Mutating a minibinder against a Lamiales cysteine proteinase inhibitor

Target, a cysteine proteinase inhibitor from Lamiales: MDNLIFDQKAYSEYMDDLNYSQGFYVTPGRDGSVLVGRIRRVGEYSGDLYRKAEQAARFAVEEHNKEEGEKGLLKFLRIVNLNVEPAAAAVYYITMAAADSAGETCHYQAKVWEKINTGYKLQIFRLAPYWLKFSDKLANNFCCIRIDKLMPWMNESYIYYKCFYRAHKELLGVEVVHNEQRGSGRGVLWFKTWAEAESVVNKYAGKMMPSTNMFYEFDLNISP

Starting minibinder: MKIYLDLPPNPSEELLREIDEVLKKYGLKIVDPNGIYVEADSLTEEEVADLLEELDEVFSKAQ

Every structure here was predicted, and each verdict on binding was computed from those structures rather than measured.

1. With I36→K/S60→F, computed binding went up. On the binder's second helix, S60 had touched target P86 and A89, and the larger phenylalanine also reached L49, V84 and A90, plausibly filling a hydrophobic patch. Binder E57 gained a salt bridge to target K52, while loop position 36 made no steady contact. This candidate became the parent sequence.

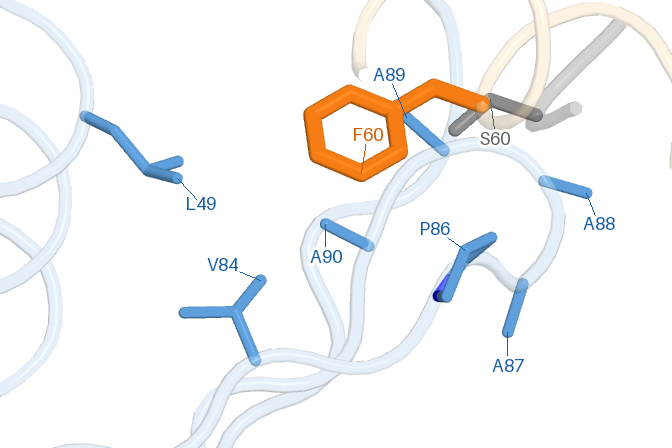
S60→F beside target L49, V84, P86, A89 and A90, with the old side chain gray, the new one orange and target residues blue. Each close-up shows one of several predicted models, with close polar atoms joined by dashes; a bond that most other predictions lack is treated as absent in the text.

2. L5→F/F60→H made a far poorer predicted binder, with no reliable placement on the target. L5, on the binder's first strand, had only grazed target V36. Polar histidine may have suited the hydrophobic patch less well than F60, though the bulkier position 5 could also have mattered.

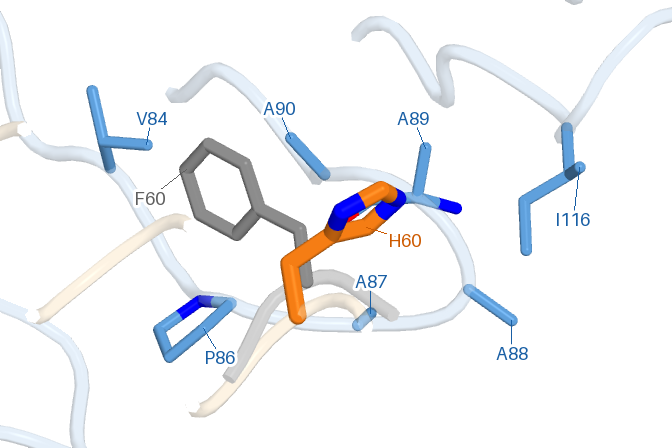
F60→H near target V84, P86, A89 and A90.

3. D6→F/E57→F was predicted to impair binding severely. Binder loop residue D6 had formed a salt bridge with target R38, as E57 had with K52. Phenylalanine could form neither, but without a dependable model, lost charge and added bulk could not be told apart.

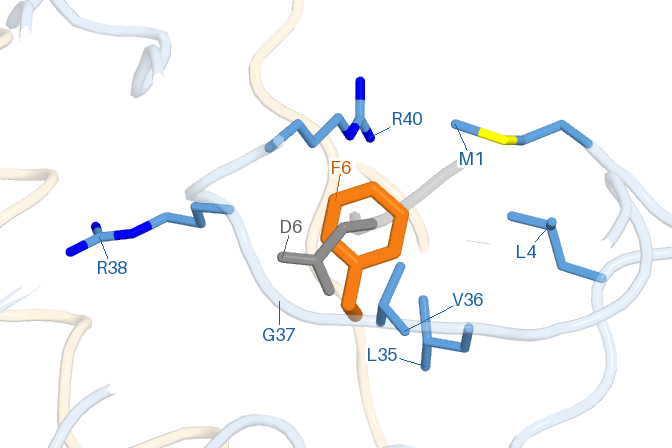
D6→F near target V36, G37 and R38.

4. Under E53→D/D56→S, computed binding fell sharply and the binder's position became uncertain. On its second helix, E53 had hydrogen-bonded to the backbone of target D48, and D56 had paired with target R40. Aspartate may have been too short for the first role, and serine lacked the charge for the second.

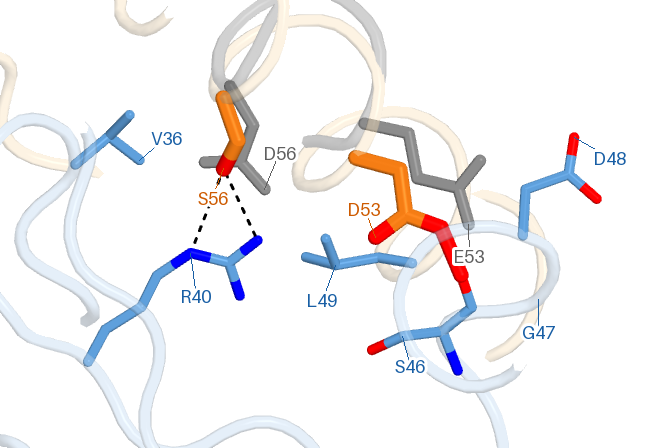
E53→D/D56→S near target R40, D48 and L49.

5. E53→L/F60→H was computed to be highly unfavorable, yielding no trustworthy complex. Leucine could not reproduce the binder glutamate's hydrogen bond to target D48. Histidine at 60 had also featured in candidate 2, casting suspicion on it without isolating its effect.

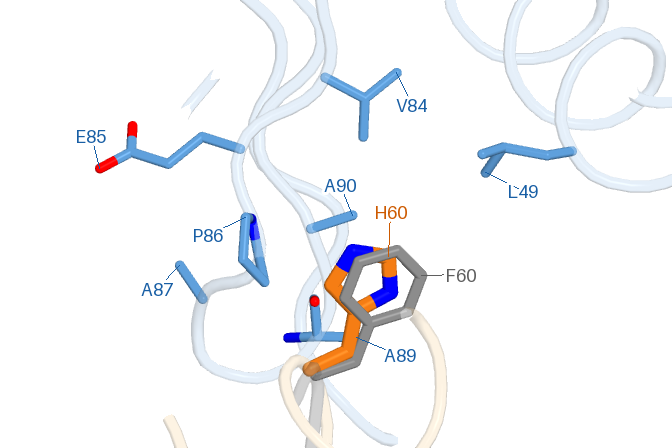
F60→H near target L49, V84, P86 and A90.

6. The modelled interface improved with I30→T/Q63→S. The binder's terminal Q63 had rested against target P86, A87 and A88. Serine kept the P86 contact and hydrogen-bonded to the backbone of A87 and A88, suggesting that a small polar residue suited this loop. Binder position 30 made no steady contact either way. Both mutations entered the parent sequence.

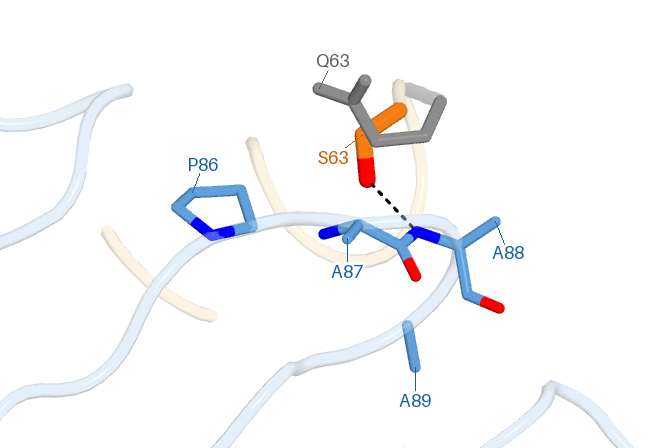
Q63→S beside target P86, A87 and A88.

7. Reverting two positions with F60→S/S63→Q sent computed binding down. Binder S60 touched only target A89, and Q63 lay against P86 and A87 without the hydrogen bonds. This supported the value of F60 and S63 together, without apportioning it.

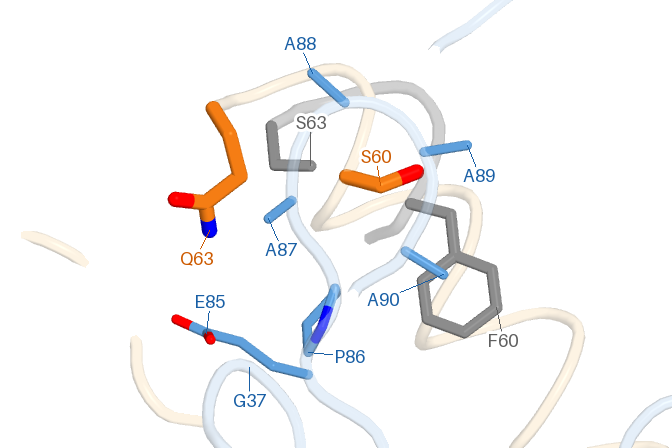
F60→S/S63→Q beside target P86, A87, A88 and A89.

8. L5→H/P9→Q gave a poorer predicted binder. Histidine brushed target L35 as well as V36, binder L55 gained contact with V36, and binder loop position 9 still had no steady partner. These contacts did not explain the decline.

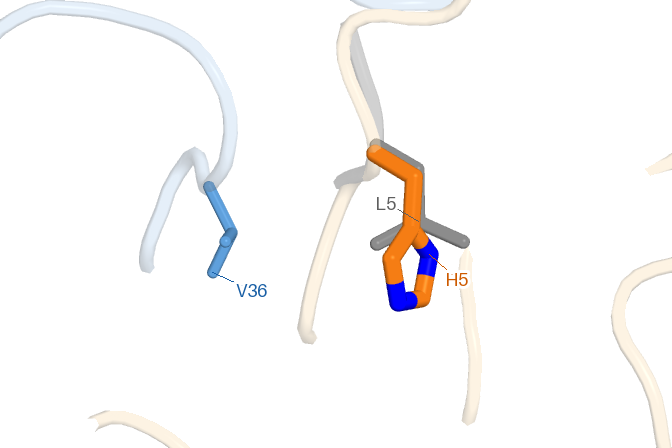
L5→H beside target V36.

9. The modelled interface deteriorated with K2→R/L7→Y. Binder strand position 2 kept its main-chain hydrogen bond to target V34, which needed no particular side chain. Tyrosine lost leucine's faint contact with target N3, and binder D6 stopped packing against target G37, hinting at a disturbed loop.

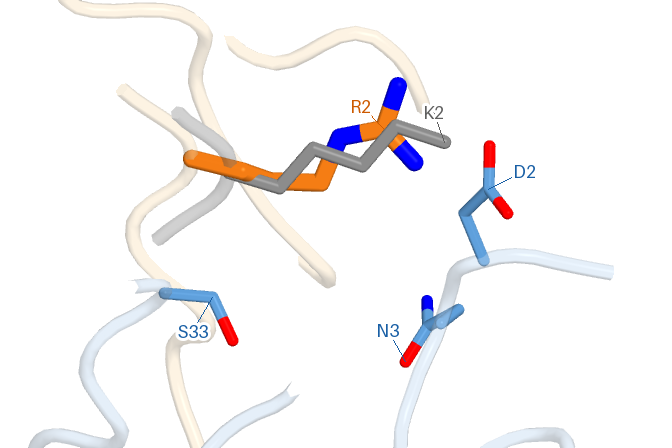
K2→R near target D2, N3 and S33.

10. I3→Q/Y4→F drove computed binding far down, leaving no credible docked arrangement. Binder I3 had lightly touched target V34 and V36. Y4 had paired its backbone with theirs while packing against target F6, S33 and L35. Phenylalanine retained the ring, so either the missing hydroxyl or the polar glutamine could have unsettled this strand.

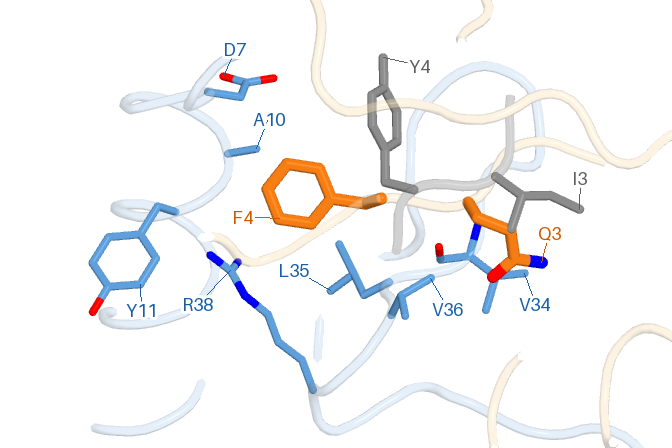
I3→Q/Y4→F near target V34, L35 and V36.

11. D6→A/E46→R was predicted to improve binding. Alanine gave up the salt bridge to target R38 but kept the backbone hydrogen bond to V36 and the packing against G37 and R38. Binder position 46, on the second helix, had no steady contact before or after. The contacts left the gain unexplained, although the salt bridge was evidently dispensable here. This became the parent sequence.

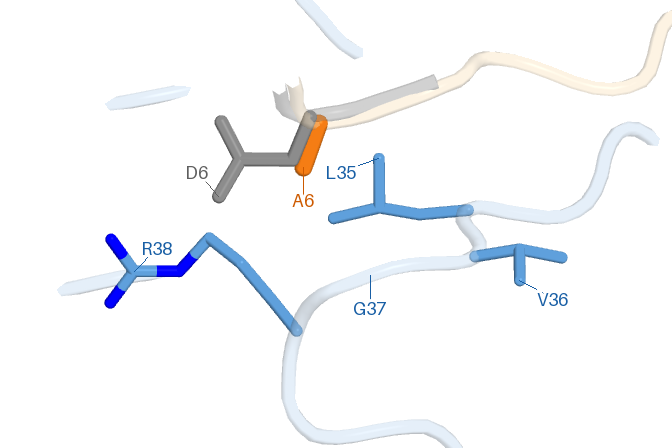
D6→A beside target V36, G37 and R38.

12. L5→V/A6→G was computed to be unfavorable. Valine still grazed target V36. Glycine kept the V36 hydrogen bond but lost alanine's packing, and binder E53 lost several contacts with target D48 and L49. New hydrogen bonds from the binder backbone at 6 and 7 to target R38 apparently did not compensate.

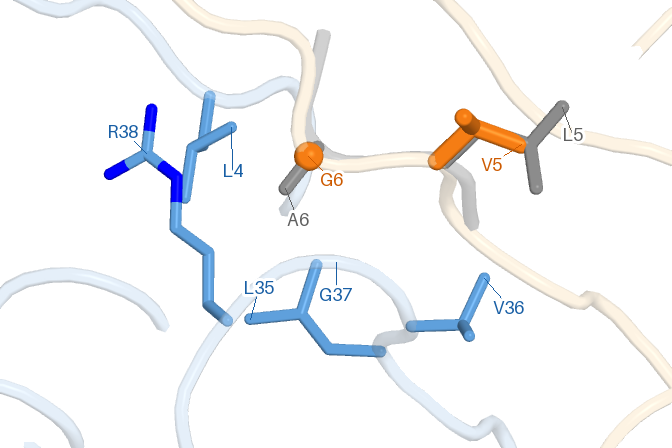
L5→V/A6→G beside target V36, G37 and R38.

13. With A6→P/L16→K, the modelled interface deteriorated greatly. Proline, which has no backbone NH, packed against target L35 and V36 but lost the hydrogen bond to V36. Binder E53 also lost its bonds to target D48 and L49. Position 16, on the binder's first helix, made no steady target contact, though lysine there might have disturbed the fold.

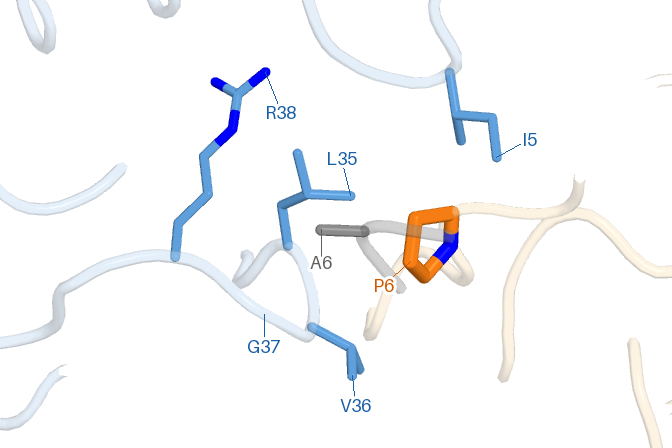
A6→P beside target L35, V36 and G37.

14. I3→V/L55→A was a much poorer predicted binder and could not be placed with confidence. Both binder residues had only skimmed the target, I3 at V34 and V36, and L55 at V36. Shrinking them may have loosened the binder's own packing between strand and helix.

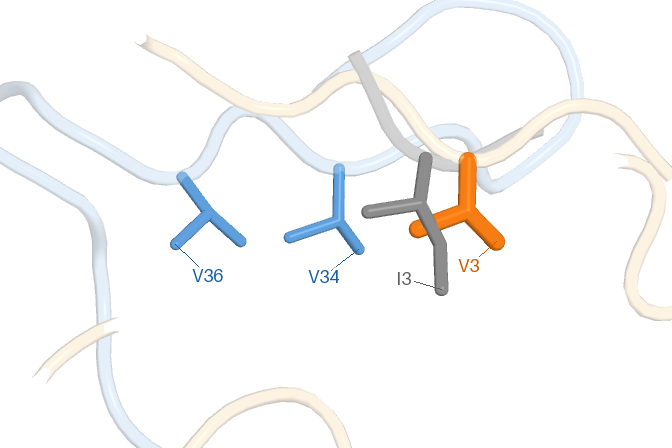
I3→V, laid onto the parent's pose, near target V34 and V36.

15. Computed binding went down for E53→L/E57→H. Leucine still touched target L49 but lost the hydrogen bonds to the backbone of D48 and L49, and histidine lost the salt bridge to target K52. Removing the like-charge pairing of binder E53 with target D48 seemingly did not offset these losses.

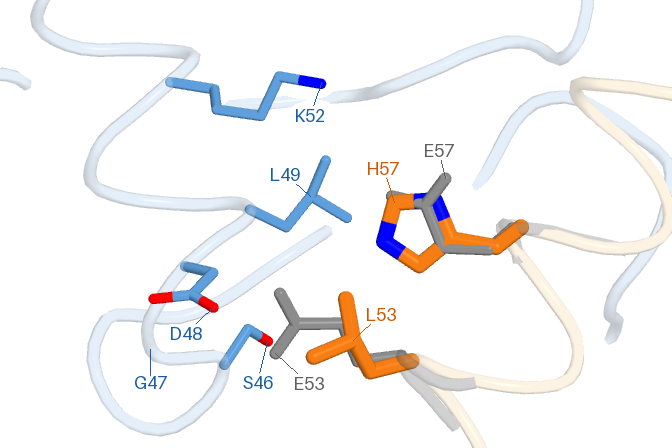
E53→L/E57→H beside target D48, L49 and K52.

16. D20→E/F60→R was predicted to impair binding heavily. Arginine formed a salt bridge with target E114 but lost the packing against L49, V84 and A90 and sat near positively charged K52, whose bridge to binder E57 disappeared. Since binder position 20 had no steady target contact, a charge in the hydrophobic patch was the likelier cause.

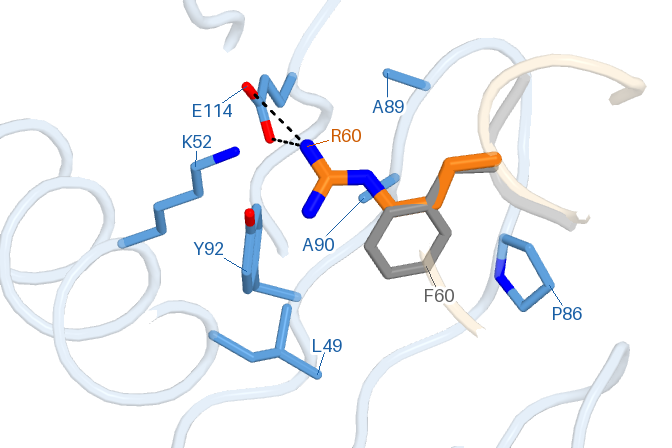
F60→R among target L49, K52, P86, A89 and E114.

17. For I3→R/A49→G, computed binding dropped steeply and no convincing complex emerged. Arginine put a charge where binder I3 had brushed target V34 and V36. Glycine removed the methyl group that had met target Y45 and may have weakened the binder's second helix.

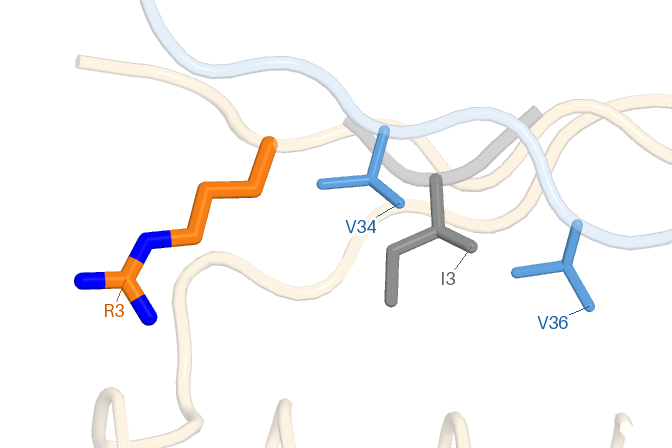
I3→R, laid onto the parent's pose, near target V34 and V36.

Candidate 11 was the best design overall and a far better predicted binder than the start, with a confidently modelled interface. It carried D6→A/I30→T/I36→K/E46→R/S60→F/Q63→S.

Final sequence: MKIYLALPPNPSEELLREIDEVLKKYGLKTVDPNGKYVEADSLTEREVADLLEELDEVFFKAS

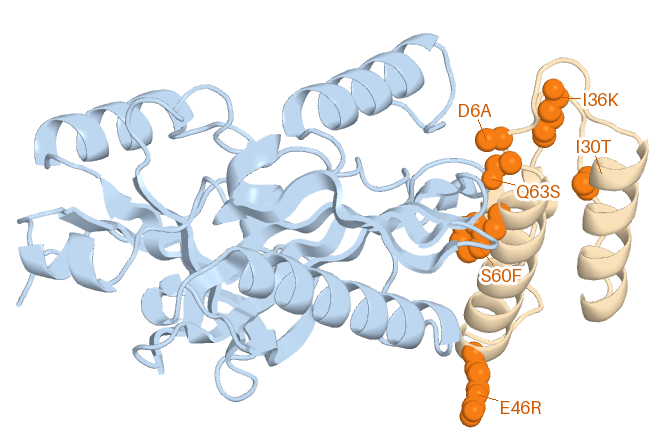
The whole final complex, with the target pale blue, the binder pale orange and side chains that differ from the start as orange spheres.

The predictions favored a binder that paired its backbone with target V34 and V36 through positions 2, 4 and 6, with tyrosine at 4 and a small alanine at 6. They also favored hydrophobic packing from the second helix: A49 on target Y45, L52 on V34, F59 on V36, G37 and P86, and the large aromatic F60 on L49, V84, P86, A89 and A90. Around these, the preferred polar contacts were binder E53 to the backbone of target D48 and L49, acidic D56 and E57 to target R40 and K52, and a small S63 to the backbone of target A87 and A88.

The predictions argued against polar or charged residues at binder position 60, glycine, proline or phenylalanine at 6, loss of the acids at 53, 56 and 57, and replacing I3 or L5 despite their light contacts. Because mutations always came in pairs, each preference remained an inference.